# Swapping side chains on a minibinder against a GspE N-terminal domain protein

The target was a type II secretion system protein GspE N-terminal domain-containing protein from Planctomycetota.

Target sequence: MGVRLGELMVHKGLLSEDERNAILEAQLESGRPFGLLAEQMFGVSPRDVEQIWAEQFAELAEKIDPCTSSAAPEALACIERRQAWQFRTVPMRFEGSELVIATDAASLPRAMRFVGWRIARPCRFVLADPDALSMALQTYYPMAGLDSRTLAELTRDVSR

Starting binder: MSREAEELLREVREMVREAREIARERKGEPSSDEVADKVYRAMLKAEDPEAGLEARRKLQRLASLLGMTPRELVERLDREER

Structure prediction before any mutation:
Amino acid sequence: MGVRLGELMVHKGLLSEDERNAILEAQLESGRPFGLLAEQMFGVSPRDVEQIWAEQFAELAEKIDPCTSSAAPEALACIERRQAWQFRTVPMRFEGSELVIATDAASLPRAMRFVGWRIARPCRFVLADPDALSMALQTYYPMAGLDSRTLAELTRDVSR
Amino acid sequence: MSREAEELLREVREMVREAREIARERKGEPSSDEVADKVYRAMLKAEDPEAGLEARRKLQRLASLLGMTPRELVERLDREER
């Protein structure tokens, strides 16, 4: 059982314990997600809510070293090189019909939205260290002539 | 359609309806794209991460059974209910 979103938000100082309890009571009436109510009732930023959720996921997620696990060519073909770098995702393999995709915790909210919306198949995320993920991106989706300015511009363009 | 697919469809329609209502509160009539965004953002806001993951798995399973992406599915369901 993982740490609950509200407990983490209190630990991080985004909510007080009294505010957490108020959200839980409001949930009983509305059935709305805890993080949405934190935003609406107490002004917690959406970015913070998503990042705290990603931290929870990281406690539960399968971990992978994408540099020591070979990625299957048919999995890699599911996304384009630009998308792989833009969203920091490396499709590693299929398990049955499910595509297993490596990303890192910081990238997870964007990756979930991108992959969940664009890929016509079930997907599951596994987490890698950011440095190992970067090495795997270069290995499987090499970007000849890429400089840090161009990479930063590509990653910023996705945020809108 | 199988019993599993019928149950998933009912659950995903409820997800879409709830997301549409949330999106409508911010602005008048939301586009189906805005509704779809709210579906996935709600999953990232669940207090229990396992509940968010289970909702996501249900959406993905139904989309796979119907041969479309989850986004296409949510947008289609939202348009059908307008």

Nothing here was measured in a lab: the structures and all effects on binding are computed predictions.

## Candidate 1: K45M/R56F

The K45M/R56F form of the binder was predicted to grip the target more tightly than the starting design. On the binder's second helix, Lys45 had made a salt bridge with target Glu39 and backbone hydrogen bonds with Phe34 and Gly35. Met45 gave these up and rested against Pro33, Gly35 and Leu36, while binder Arg41 took over the bridge.

On the third helix, Phe56 kept Arg56's contact with target Met112, traded Phe125 for Gly116 and lost a hydrogen bond to the Cys123 backbone. Nonpolar side chains may suit these greasy patches, but neither swap could be credited alone. The pair became the current lead.

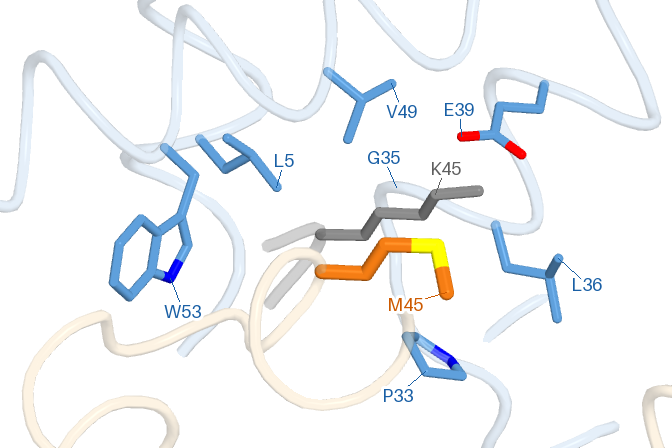
K45M, with the old side chain in gray, the new one in orange, and target residues including Pro33, Leu36 and Glu39 in blue. Only one of the repeated predictions is pictured each time, with dashes for its possible hydrogen bonds; the text counts only contacts that most of the models share.

## Candidate 2: L53I

With L53I, the complex was predicted to form more readily. Leu53, on the third helix, had touched target Phe57 in the current lead, whereas Ile53 also reached Trp53 and Met112. The two side chains are the same size, so branching closer to the backbone probably gave a better fit to this hydrophobic surface. The swap was kept.

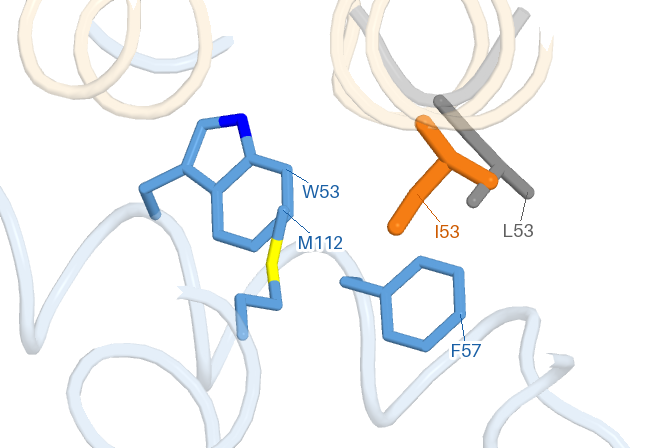
L53I beside target Trp53, Phe57 and Met112.

## Candidate 3: E47V

Predicted affinity after E47V was sharply reduced. Glu47, in the loop between the second and third helices, had lain against target Arg4 and made a backbone hydrogen bond to Gln56. Val47 only grazed Gln27 and Gln56, suggesting that it was too short and nonpolar for this spot. The current lead stood.

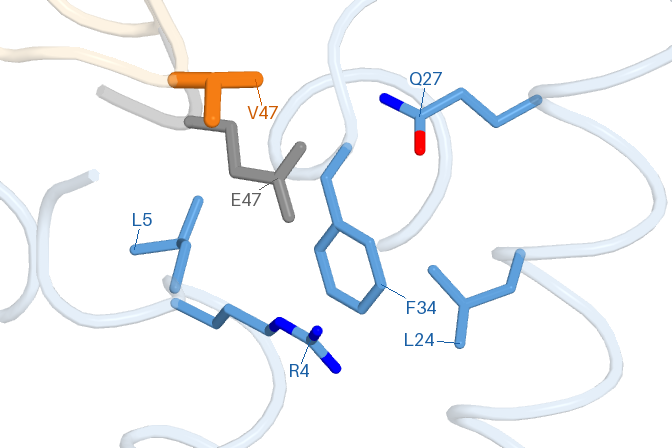
E47V near target Arg4, Gln27 and Phe34.

## Candidate 4: M45R

When M45R was applied, binding was expected to persist about unchanged. Where Met45 had offered only packing, Arg45 restored the backbone bonds to target Phe34 and Gly35 and formed salt bridges with Glu39 and Glu50. However, binder Arg41 lost its hold on target Glu39 and Pro46, so the gains and losses may have cancelled. Met45 stayed.

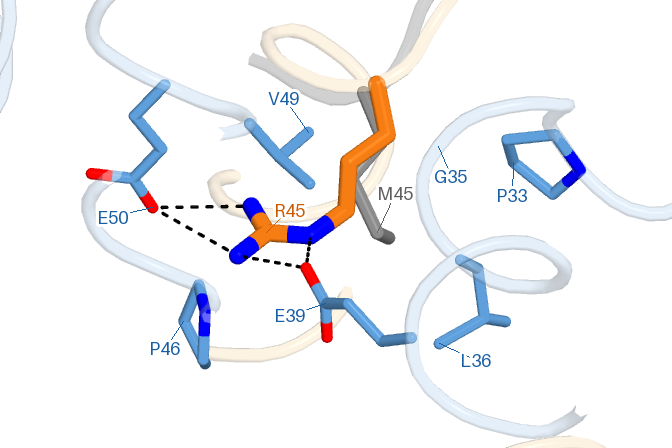
M45R with target Gly35, Leu36, Glu39 and Glu50.

## Candidate 5: E50R

Due to E50R, the modelled interaction was reinforced. The binder's Glu50, on the third helix, had leaned on target Leu60, and Arg50 did the same. Elsewhere, binder Arg41 lost a hydrogen bond to the backbone of target Pro46. These contacts did not explain the gain, but Arg50 joined the current lead.

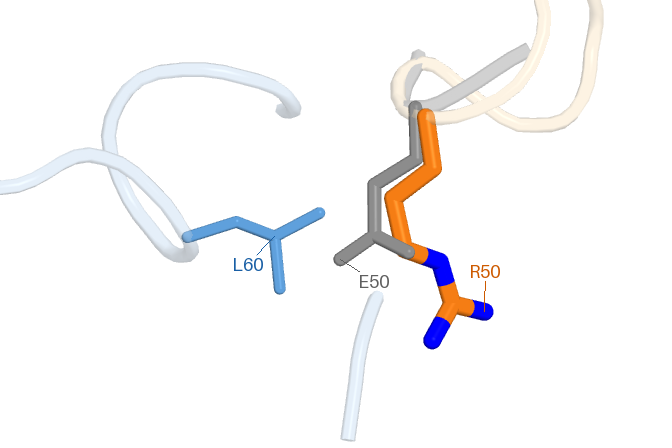
E50R next to target Leu60.

## Candidate 6: E47V alongside Arg50

The E47V form of the updated lead was predicted to hold the target far less tightly. Val47 touched target Met1 but lacked Glu47's backbone hydrogen bond to Gln56, and binder Met45 came away from target Leu36. Valine thus seemed a poor fit for this loop in both backgrounds, and Glu47 remained.

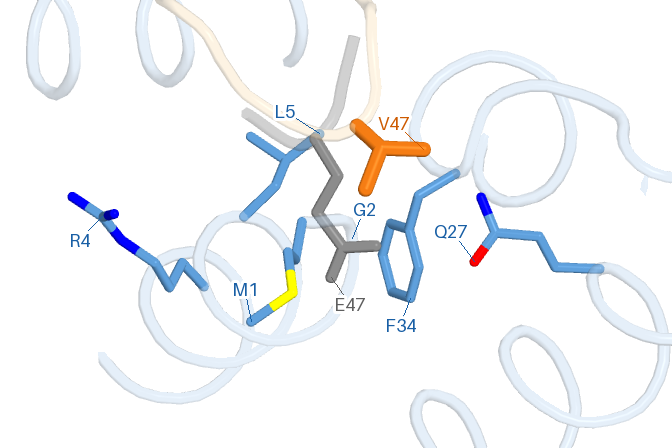
E47V among target Met1, Arg4, Gln27 and Phe34.

## Candidate 7: R50W

With R50W, the complex was predicted to form much less readily. Binder Arg50 had rested on target Leu60, but Trp50 found no lasting partner, and binder Met43 lost its backbone hydrogen bond to target Trp53. A nearby leucine might seem to invite an aromatic ring, yet the rigid indole perhaps could not settle where a flexible chain had. The swap was dropped.

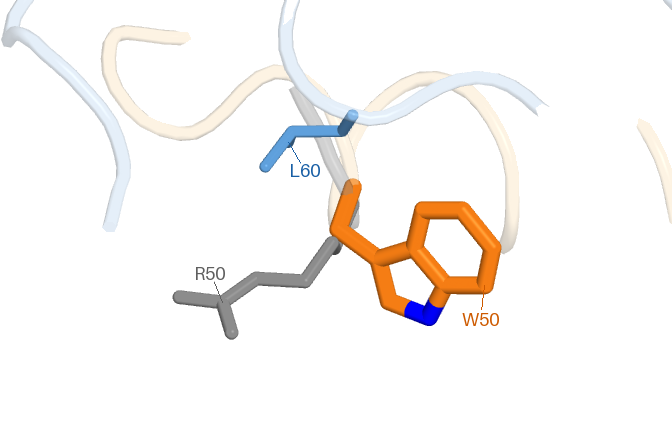
R50W and target Leu60.

## Candidate 8: R41N

Computed affinity after R41N fell steeply. Arg41, on the second helix, had bridged target Glu39 and Glu50 and touched Pro46, though it sat near the like charge of Arg113. Asn41 replaced all this with a hydrogen bond to Arg113. Farther away, binder Glu47 lost its bond to target Gln56, and binder Phe56 left target Phe125, which it touched in the current lead. Those wider losses may have contributed, and Arg41 was retained.

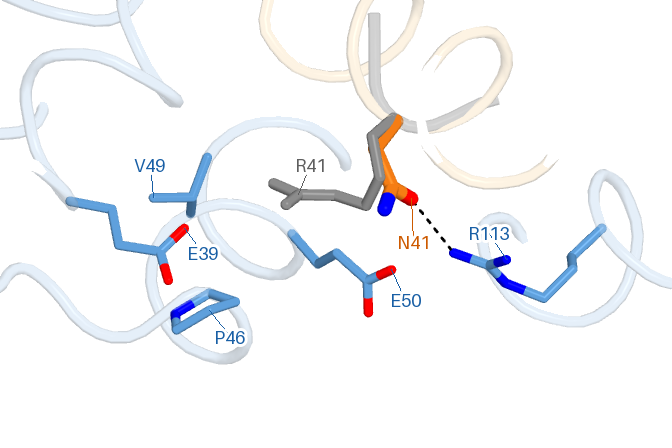
R41N with target Glu39, Pro46, Glu50 and Arg113.

## Candidate 9: R50N/R57A

When R50N/R57A was applied, binding was expected to weaken greatly. The shorter Asn50 only brushed target Leu60, and Ala57, also on the third helix, could not maintain Arg57's salt bridge with target Glu98. Binder Leu44 also slipped off target Pro109 and Met112, and new contacts with Trp117 apparently did not compensate. This candidate could not separate the two swaps, and neither was kept.

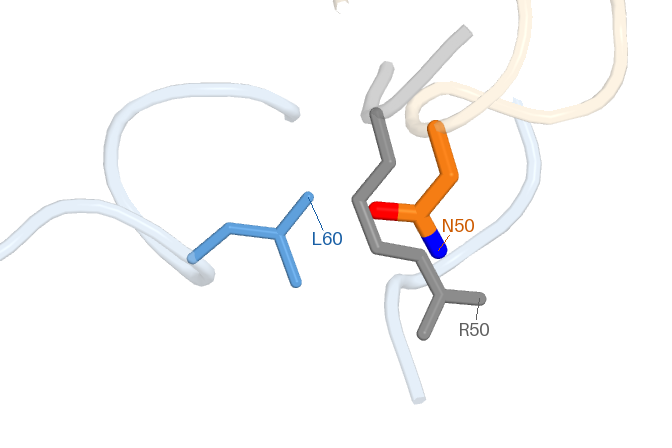
R50N beside target Leu60.

## Candidate 10: R41T

Under R41T, the predicted interaction was essentially undisturbed. Like asparagine, Thr41 exchanged the arginine's salt bridges for a hydrogen bond to target Arg113, so losing those bridges could not by itself explain R41N. This time binder Arg26 picked up target Glu39 and binder Met45 reached target Pro46, which may have made up the difference. With no clear gain, the current lead kept Arg41.

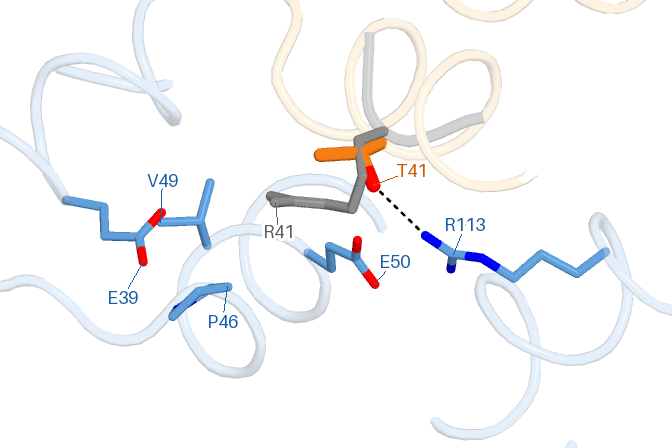
R41T with target Glu39, Pro46, Glu50 and Arg113.

## Candidate 11: L44E

The L44E form was predicted to have a far looser grip. Leu44, on the second helix, had nestled among target Glu50, Trp53, Pro109 and Met112. Glu44 kept only the packing against Trp53 and brought a negative charge close to the target's Glu50. Lost hydrophobic contact and charge repulsion probably both counted, and the swap was discarded.

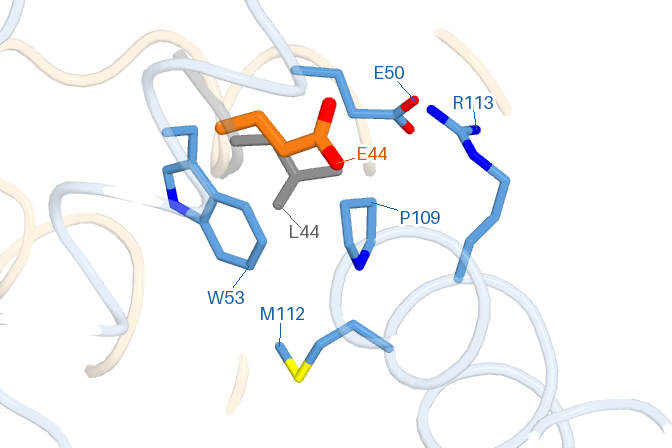
L44E among target Glu50, Trp53, Pro109 and Met112.

## Candidate 12: K38G

With K38G, the complex was expected to form more readily. Neither lysine nor glycine at this second-helix position made steady contact with the target, and binder Ile22 lost touch with target Arg32. The contacts offered no explanation for the improvement. Gly38 was carried forward.

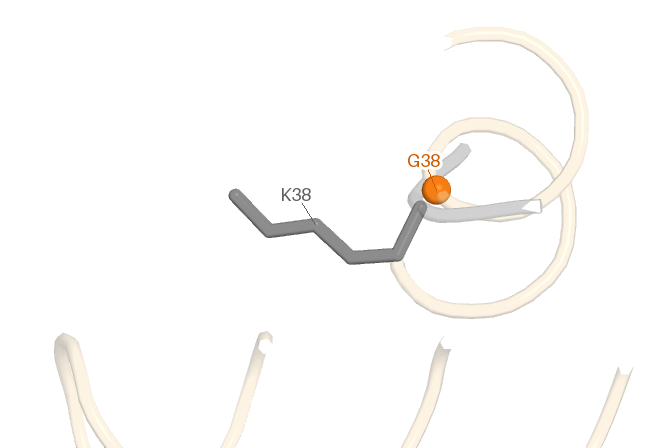
K38G, with no target residue near enough to be drawn.

## Candidate 13: R57D

Predicted affinity after R57D was about unchanged. The binder's salt bridge to target Glu98 disappeared, and Asp57 found no replacement. The bridge therefore looked dispensable, which hinted, without proving it, that R50N had been the costlier half of R50N/R57A. Arg57 stayed in the current lead.

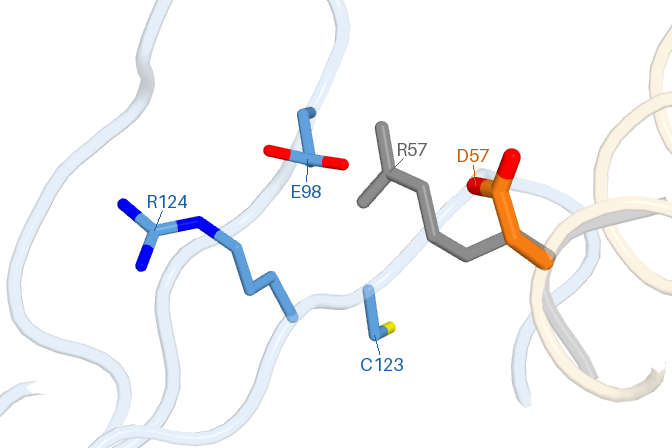
R57D near target Glu98, Cys123 and Arg124.

## Candidate 14: M45F/P49Y

When M45F/P49Y was applied, binding was predicted to weaken severely. Met45 had touched only target Leu36 in the current lead, while Phe45 added Gly35, Pro46, Val49 and Glu50. At the start of the third helix, Tyr49 kept proline's target partners: Trp53, Gln56, Phe57 and Leu60.

However, binder Arg41, Arg50 and Gln60 lost their packing against target Pro46, Leu60 and Cys123, respectively. Either bulky ring may have disturbed the surrounding fit, and both were set aside.

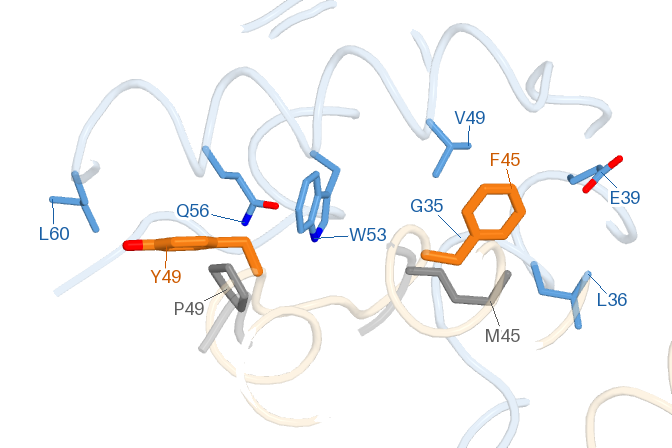
M45F/P49Y with target Gly35, Leu36, Trp53, Gln56 and Leu60.

## Candidate 15: P49I/F56L

Due to P49I/F56L, the modelled interaction was badly undermined. The binder shifted on the target: Ile49 kept target Gln56 but left Trp53, Phe57 and Leu60 for Val3 and Leu5. Binder Leu56 held on to target Met112 but exchanged Phe125 for Trp117. Proline's rigidity may help seat the third helix, although Pro49 was never replaced alone. The current lead was unchanged.

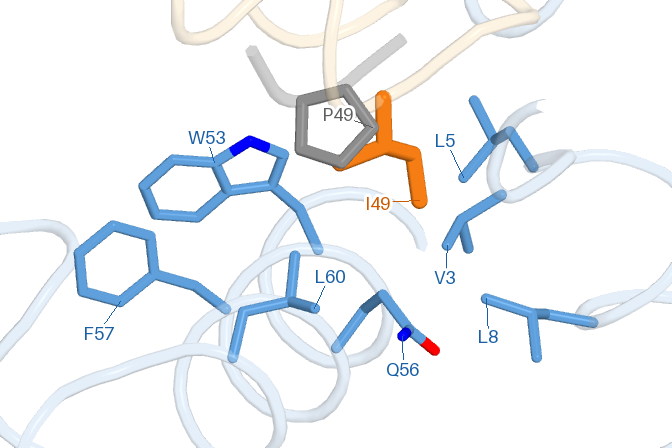
P49I with target Val3, Leu5, Trp53, Gln56 and Phe57.

## Candidate 16: M43L

The M43L form was predicted to grip the target less tightly. On the second helix, Leu43 preserved methionine's backbone hydrogen bond to target Trp53. Binder Met45 and Glu47 gained backbone bonds to the target, while binder Arg41 parted from target Pro46. This mixed picture did not clearly explain the decline, and Met43 was retained.

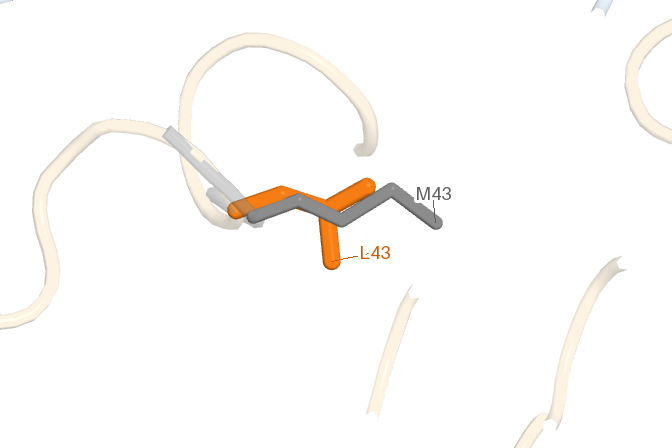
M43L, with no target residue close enough to appear.

## The overall best: K38G/K45M/E50R/L53I/R56F

Candidate 12 was the best design, and it was predicted to bind far better than the starting one.

Final binder: MSREAEELLREVREMVREAREIARERKGEPSSDEVADGVYRAMLMAEDPRAGIEAFRKLQRLASLLGMTPRELVERLDREER

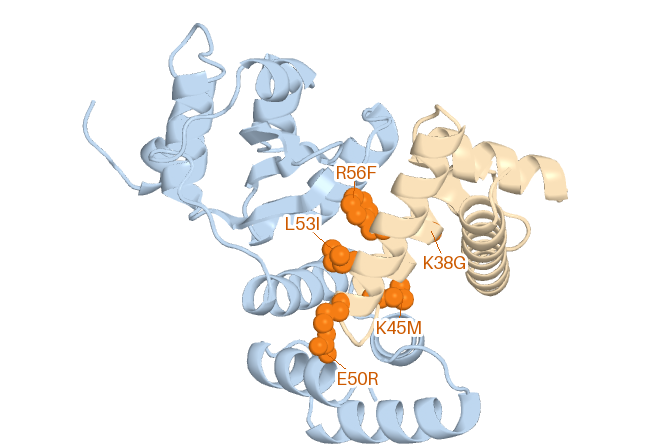
The whole final complex, with the target in pale blue, the binder in pale orange and the side chains that differ from the start as orange spheres.

## What this target wants from a binder

The predictions favored a closely fitted hydrophobic center. Binder Leu44 sat against target Trp53, Pro109 and Met112, while binder Pro49 and Ile53 covered target Trp53 and Phe57, with isoleucine preferred to leucine at position 53. On either side, binder Met45 met target Leu36, and binder Phe56 met target Met112 and Phe125. Those two were favored as a pair, and arginine served about as well at 45.

Elsewhere on the binder, the predictions favored glutamate at 47, a long, flexible arginine at 50 beside target Leu60 and, for unclear reasons, glycine at 38 and methionine over leucine at 43. The salt bridges from Arg41 and Arg57 appeared negotiable, since Thr41 and Asp57 were each tolerated.

They argued against a negative charge at binder position 44, valine at 47, tryptophan at 50 and asparagine at 41, as well as R50N/R57A and both pairs that removed Pro49. Extra contacts at one position were no guarantee of better predicted binding, particularly when other residues lost theirs.